A binder for this part of PapC, the outer-membrane usher of P pilus assembly, faced a mixed chemical problem. Exposed methionines and a phenylalanine lay among acidic side chains and an arginine, so covering the greasy parts risked stranding a charge away from water. The binder was a nanobody, numbered here sequentially along its chain, as is the target.

Target sequence: MRILKTVTVMGRLVDASGKPLKGHHVINHASRGVSEVDGFFSMELSEKSPTLEVRHDSQLLCQFRLDPTSQRENDVLMVGDLRCHPDTLAEAAYKSEKAS

Starting nanobody: QVQLVESGGGLVRTGGSLRLSCAASGSIFSKAFVKWYRQAPGLQREWIATIFLKGMTAYASSVEGRFTGSRENEETVYLYLNNLEPEDTAVYYCEVVLPPSQQRYWGQGTQVTVSS

Computed backbone of the complex, before any changes:
């Protein structure tokens, strides 16, 4: 069994207009957070594979490649507002294709 | 042990304003999320505002544009209530959430009463 090195990540999930998104699943490997009514989420982020997927009703809506080496506060990676829109899926797909 | 005290409630006329405060022993607010809730008689507690660490704020639609949250200093956070309506009558509570553990603390509340 392999132990993944992780960091706690916290932020706020918002739509394209900046309004909070409630009840969305924020996922990285086996770690999962659910956004609260104010958009707040918290979960574990793999340092080696630091991509958050956001799903609602099982549909992948957006995703974010984070930098786990960014400045931390109280041992937490604070990422601020994550704006969930489809362009984030296209950007991640481009980067994955380029790495292959 | 963190203790939270809400204050600044009172009786105010429709259209009036109040400033609520949430104060804590120690300098916890530089490291904490602060959330505001209210509970009217016979209703469930309702989230109304969150003040995130880096100055970001979020509001329930029922109060957006009328209420403003801000950090005063490491010991005090404010909620400014403007253009108050009778429907805003409630006990107002602050909740503090401390990272990384997400330990949560609640105050005992402050009463806001809005008369017509």
């Amino acid at each position: 069994m392999r132990i993944l090195k992780t960091v706690t990540v916290m932020g706020r999930l918002v739509d394209a207009s900046g309004k909070p998104l409630k009840g969305h699943h924020v996922i990285n490997h086996a770690s999962r957070g659910v956004s609260e009514v104010d958009g707040f989420f918290s979960m574990e982020l793999s340092e080696k594979s630091p991509t958050l997927e956001v799903r609602h009703d099982s549909q992948l809506l957006c995703q974010f490649r984070l930098d786990p080496t960014s400045q931390r506060e109280n041992d937490v990676l604070m990422v601020g507002d994550l704006r969930c829109h489809p362009d984030t899926l296209a950007e991640a797909a481009y980067k994955s294709e380029k790495a292959s | 042990q963190v203790q939270l005290v809400e204050s600044g409630g009172g009786l105010v006329r429709t259209g009036g304003s109040l400033r609520l405060s949430c104060a804590a022993s120690g300098s916890i607010f530089s490291k904490a999320f602060v959330k505001w809730y209210r509970q009217a008689p016979g209703l469930q507690r309702e989230w109304i505002a969150t003040i995130f660490l880096k100055g970001m704020t979020a509001y329930a639609s029922s109060v957006e544009g009328r209420f403003t949250g801000s950090r005063e200093n490491e010991e005090t956070v404010y909620l400014y209530l403007n253009n108050l309506e009778p429907e805003d009558t409630a006990v107002y509570y602050c909740e503090v959430v401390l990272p990384p553990s997400q330990q949560r603390y609640w105050g005992q509340g402050t009463q806001v009463t809005v008369s017509s």

All structures and outcomes were computed, with each swap's effect inferred from the predicted interface rather than measured. Each mutant was made from, and compared with, the best design so far, which I call the working design.

The first mutant changed the binder's lysine 35 to asparagine, in CDR1, and its predicted grip was looser. The swap removed a positive charge, but neither version had a reliable pose, so no contact could explain the result. The starting sequence stayed.

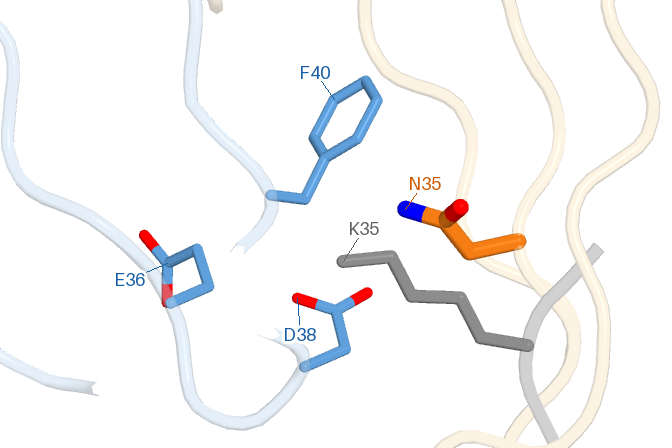
Lysine 35 to asparagine near target Glu36, Asp38 and Phe40, with the old side chain gray, the new one orange and the target blue. Throughout, dashed lines are the polar contacts of just the one model drawn; the text goes by what most predictions agree on, which may be fewer bonds.

Swapping leucine 53 to tyrosine, in CDR2, improved predicted affinity. A credible pose emerged, with Tyr53 against the target's Glu73. The broader ring may have offered that loop more surface, though the earlier pose was too uncertain for a comparison. Tyr53 entered the working design.

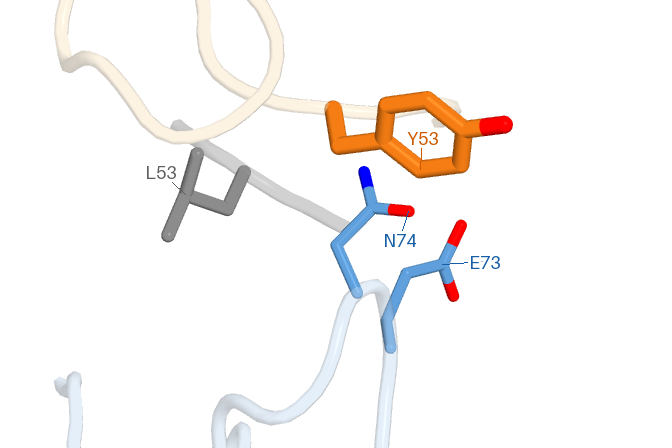
Leucine 53 to tyrosine by target Glu73 and Asn74, with the old binder laid onto the new pose.

With proline 99 to isoleucine, in CDR3, computed affinity went up. Proline had touched only the target's Met10, while isoleucine also reached Val76 and Met78, although the binder's Phe33 let go of Met10. A branched hydrocarbon plausibly suited this nonpolar cluster, and Ile99 was carried forward.

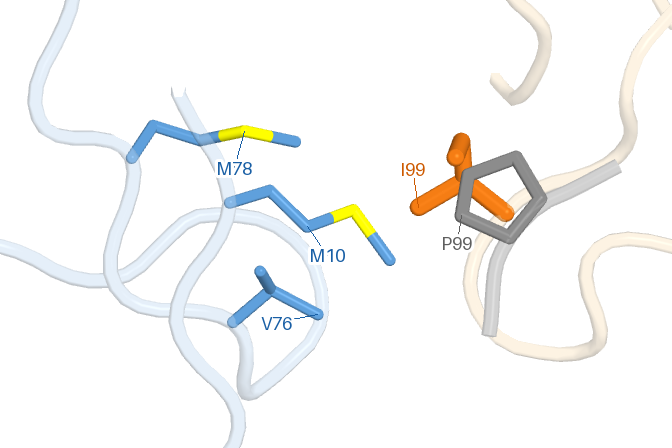
Proline 99 to isoleucine among target Met10, Val76 and Met78, with the old binder laid onto the new pose.

Changing phenylalanine 33 to methionine, in CDR1, left predicted affinity about level. The ring had rested on the target's Phe40 and Met78, and methionine kept only Phe40. A flexible hydrophobic chain seemed adequate in this background, but Phe33 stayed.

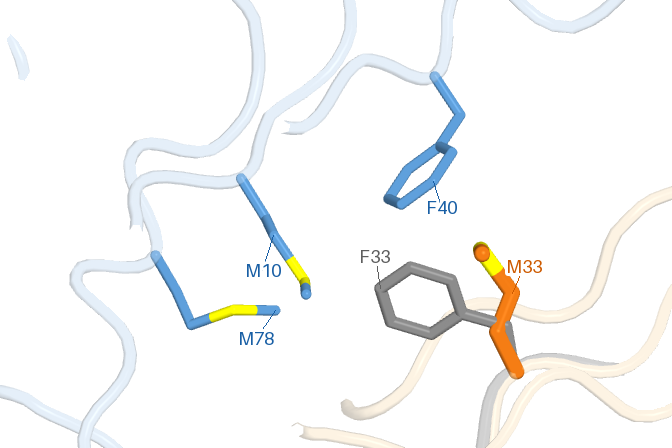
Phenylalanine 33 to methionine beside target Met10, Phe40 and Met78.

For arginine 104 to glutamate, in CDR3, the prediction was reduced binding. Arginine had formed a salt bridge with the target's Glu36, whereas glutamate found no lasting partner, and the binder's Lys35 stopped packing against target Asp38. Putting an acid near another acid was the likely problem.

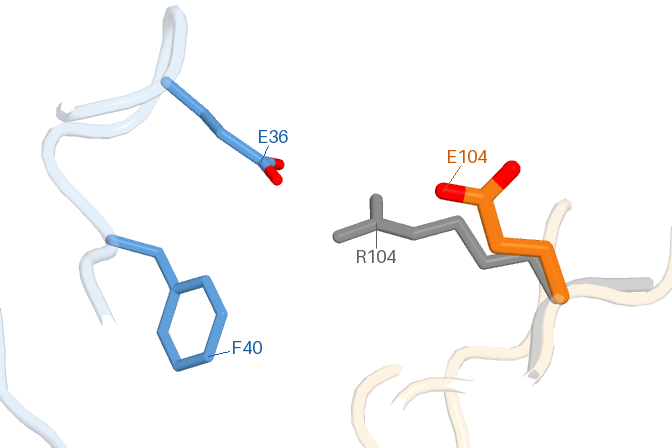
Arginine 104 to glutamate near target Glu36 and Phe40.

After lysine 31 to histidine, in CDR1, the modelled interaction was essentially undisturbed. Lysine had only grazed the target's Asn74, while histidine lay against it and made a hydrogen bond. Such an exposed bond may merely have replaced one to water. Lys31 remained.

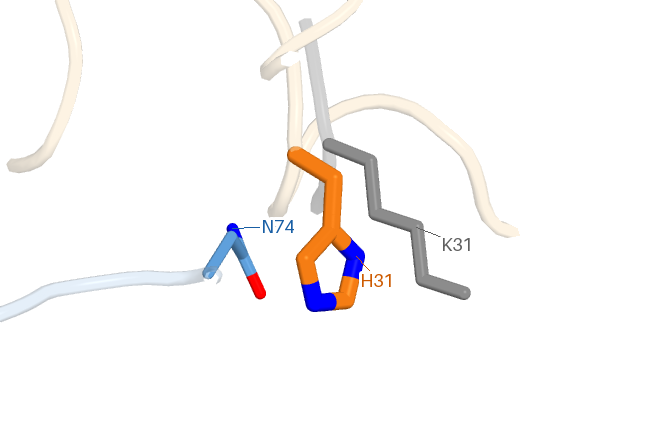
Lysine 31 to histidine beside target Asn74.

Returning tyrosine 53 to leucine gave a predicted grip neither tighter nor looser. Tyrosine had by now covered the target's Glu73 and Met78; leucine just brushed those and Asn74, and Lys35 lost its packing on target Asp38. Perhaps the ring mattered less once Ile99 was present. The working design kept it.

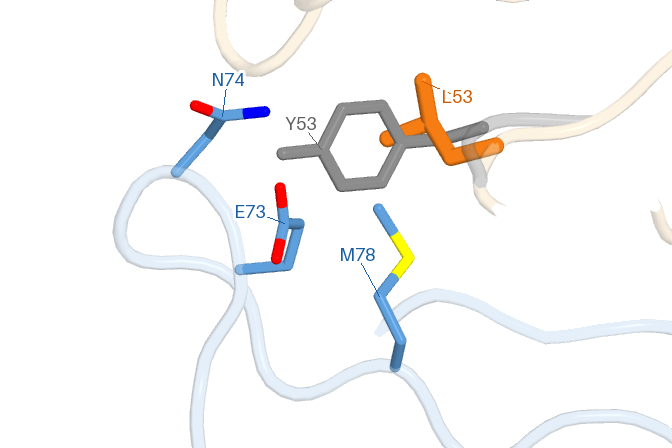
Tyrosine 53 to leucine near target Glu73, Asn74 and Met78.

Swapping proline 100 to isoleucine, in CDR3, brought a decline in predicted affinity. Proline had lightly touched the target's Met10 and Val76, and isoleucine only skimmed Val76. Phe33 regained Met10, but the binder's Gln102 lost it, and Lys35 lost its packing on Asp38. Proline's rigid backbone may have been holding the loop in shape.

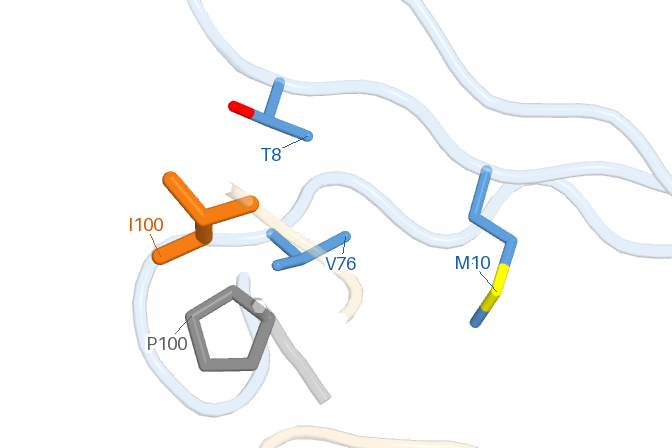
Proline 100 to isoleucine near target Thr8, Met10 and Val76.

With lysine 35 to tyrosine, computed affinity dropped sharply. Lysine had made salt bridges to both Glu36 and Asp38 of the target and packed against the latter, while the mutant had no dependable pose. A bulky neutral ring presumably could not replace a charge shared between two acids.

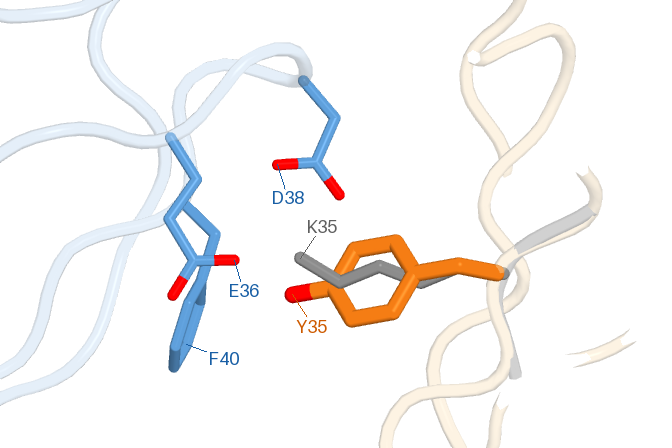
Lysine 35 to tyrosine by target Glu36, Asp38 and Phe40, with the mutant laid onto the earlier pose.

Changing alanine 58 to tryptophan, in CDR2, raised predicted affinity. Alanine had reached only the target's Arg12, but the indole spanned Arg12, Asp38 and Phe40, probably because its broad face suited both arginine and aromatic neighbours. The binder's Ser30 gained a backbone hydrogen bond to target Asn74, its Phe52 moved from Arg12 to Met78, and its Thr50 stopped packing on Asp38. Trp58 joined the working design.

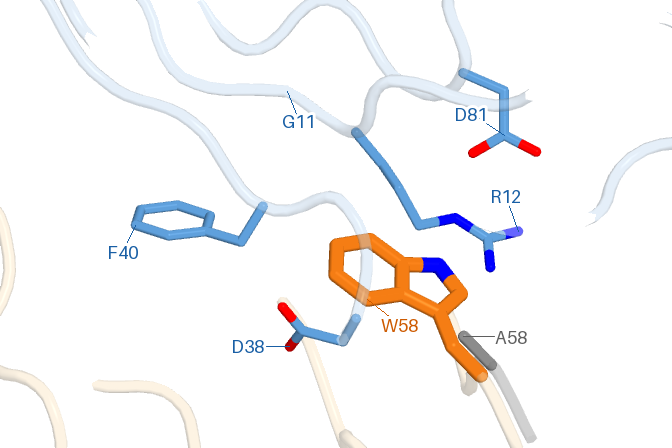
Alanine 58 to tryptophan among target Gly11, Arg12, Asp38, Phe40 and Asp81.

Phenylalanine 33 to methionine, repeated with Trp58 present, was predicted to reduce binding. Both side chains touched the target's Phe40, and the binder's Lys54 picked up Glu73, but Ser30 lost its bond to Asn74 and Ile99 left Val76 and Met78. A swap tolerated in one background thus carried a cost in the next.

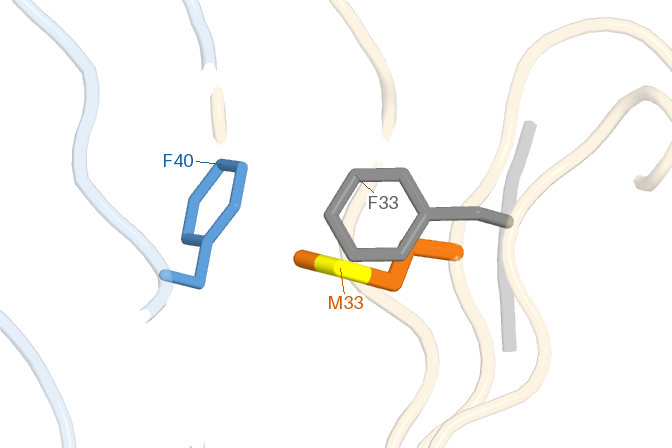
Phenylalanine 33 to methionine against target Phe40.

Swapping phenylalanine 33 to isoleucine undermined the modelled interaction. Isoleucine kept Phe40 and added the target's Met10, and Lys54 again met Glu73, yet Ile99 lost Met78 and Gln102 lost Met10. The branched chain may have unsettled its CDR3 neighbours.

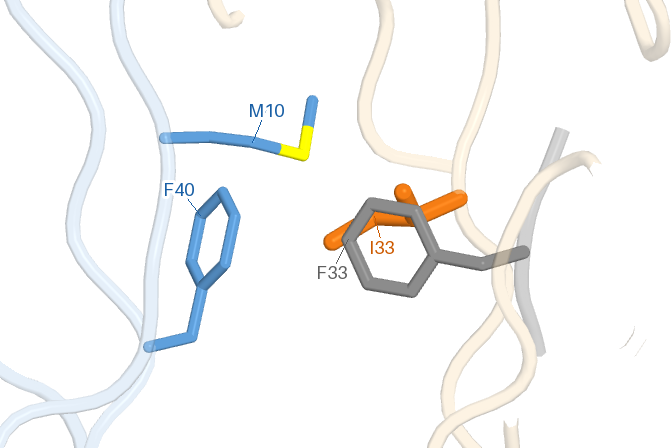
Phenylalanine 33 to isoleucine beside target Met10 and Phe40.

The phenylalanine 33 to tyrosine mutant had a much looser predicted grip. The ring still met Phe40, Tyr53 gained a hydrogen bond to the backbone of target Glu73, and Lys54 touched that residue. However, Trp58 lost Asp38 and Ile99 lost Val76 and Met78. The added hydroxyl probably fitted poorly in this nonpolar spot.

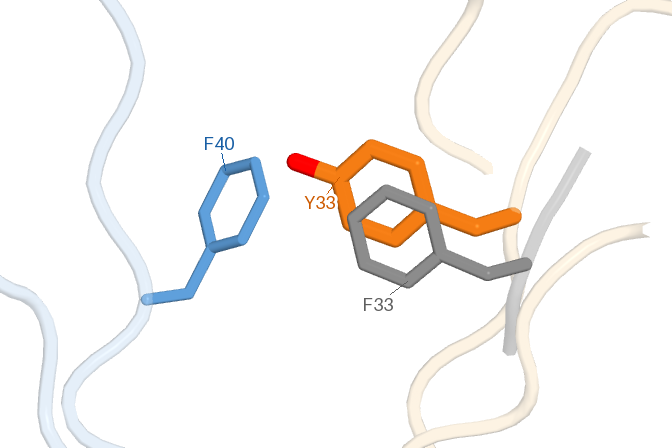
Phenylalanine 33 to tyrosine against target Phe40.

Changing arginine 104 to lysine lowered predicted affinity. Both formed the salt bridge to the target's Glu36, so the contacts did not explain the difference. Arginine's longer reach and flat, multiply hydrogen-bonding tip may have mattered beyond charge.

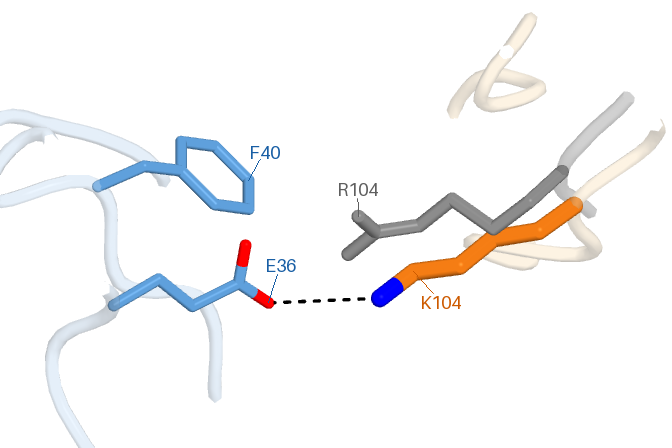
Arginine 104 to lysine near target Glu36 and Phe40.

With phenylalanine 33 to proline, computed affinity fell steeply. Proline still touched Phe40, but Ile99 moved from Val76 and Met78 to Phe40, Phe52 picked up Met10, and Gln102 traded Met10 for a hydrogen bond to the backbone of target Ser42. The small, constrained residue seemed to force a poorer arrangement, so Phe33 stayed.

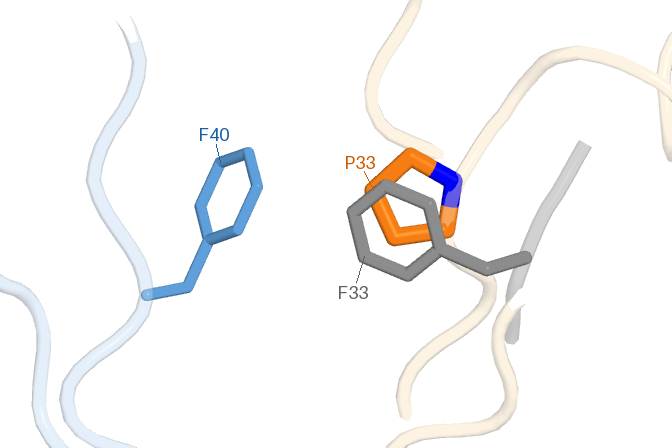
Phenylalanine 33 to proline against target Phe40.

Swapping lysine 31 to phenylalanine worsened predicted affinity greatly. The ring packed against the target's Asn74, which lysine had scarcely reached, so the contacts offered no explanation. Since histidine had been tolerated in an earlier background, this position may have preferred a polar side chain.

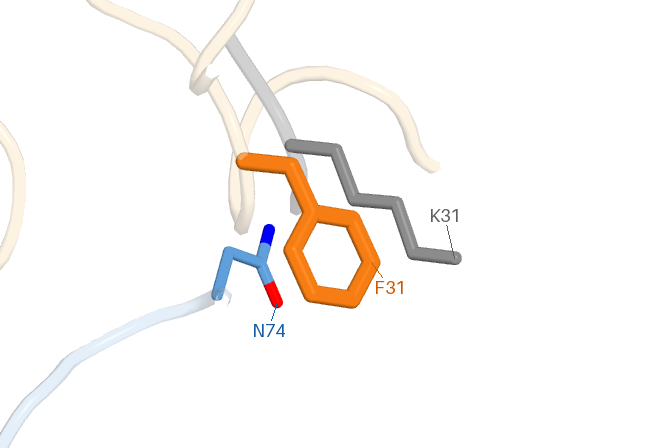
Lysine 31 to phenylalanine beside target Asn74.

For tyrosine 53 to phenylalanine, the prediction was little change in binding. The ring kept the target's Met78 but lost its packing and hydrogen bond with Glu73. Phe52 gained Met10, Gln102 lost it, and Ile99 left Val76 and Met78. The hydroxyl looked dispensable, and those Ile99 losses evidently need not be costly, which tempered my reading of position 33. Tyr53 remained.

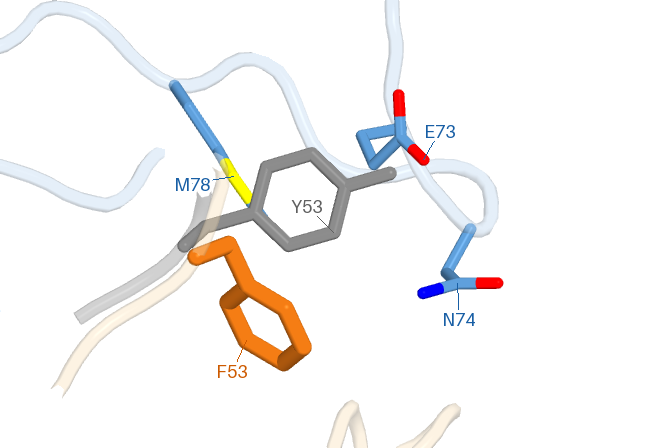
Tyrosine 53 to phenylalanine near target Glu73, Asn74 and Met78.

Changing tryptophan 58 to tyrosine badly undermined the modelled interaction. Tyrosine retained the target's Arg12 and Phe40 but not Asp38. Aromatic character alone seemed insufficient, and the indole's full breadth was probably what counted.

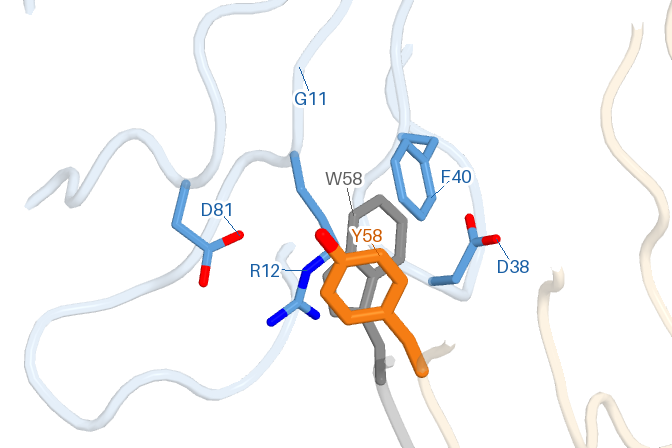
Tryptophan 58 to tyrosine among target Gly11, Arg12, Asp38, Phe40 and Asp81.

The lysine 35 to leucine mutant had a far looser predicted grip. Lysine's salt bridges to the target's Glu36 and Asp38 were gone, and no trustworthy pose remained. Asparagine, tyrosine and leucine all lacked the positive charge, which was the simplest explanation for their shared decline.

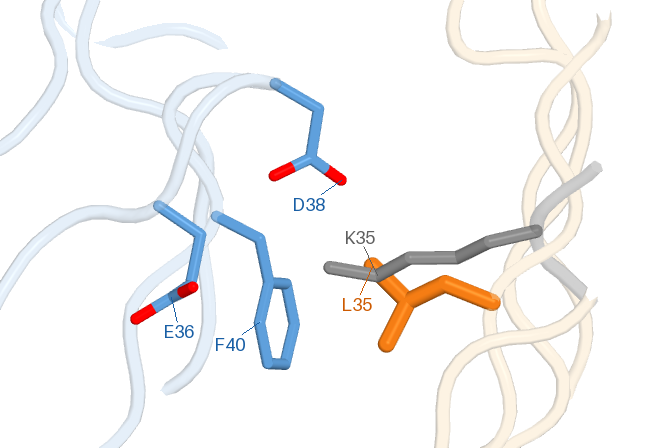
Lysine 35 to leucine near target Glu36, Asp38 and Phe40.

The best design overall carried Tyr53, Ile99 and Trp58. It was predicted to bind far better than the start, though its modelled interface was only moderately certain.

Final nanobody: QVQLVESGGGLVRTGGSLRLSCAASGSIFSKAFVKWYRQAPGLQREWIATIFYKGMTWYASSVEGRFTGSRENEETVYLYLNNLEPEDTAVYYCEVVLIPSQQRYWGQGTQVTVSS

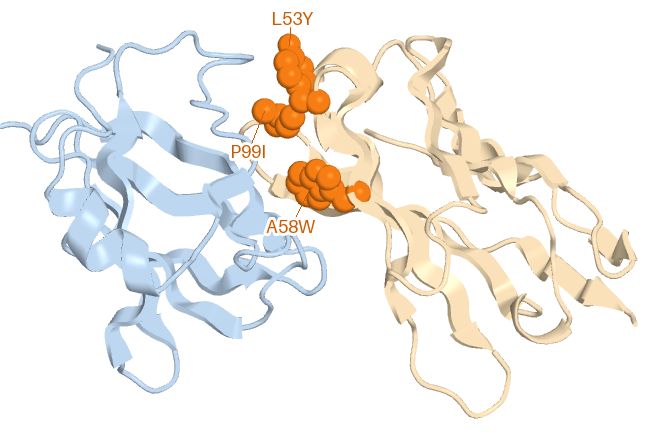
The final complex, with the target pale blue, the binder pale orange and side chains differing from the start as orange spheres.

For this target, the predictions favored positive charge facing Glu36 and Asp38, supplied by the binder's Lys35 and, specifically, arginine at 104. Beside that, they favored closely fitted hydrophobic cover: Phe33 on the target's Phe40, Trp58 across Arg12, Asp38 and Phe40, and Ile99 on Val76 and Met78. The binder's Ser30, Trp47, Thr50, Phe52 and Gln102 also made contacts but were never varied. Position 53 was forgiving, accepting leucine or phenylalanine in the backgrounds tried.

The predictions argued against a neutral residue at 35, an acid or even lysine at 104, a smaller ring at 58, phenylalanine at 31, isoleucine in place of Pro100, and replacing Phe33 once Trp58 was present. Extra contacts at the polar rim, around the target's Asn74, brought no predicted gain by themselves.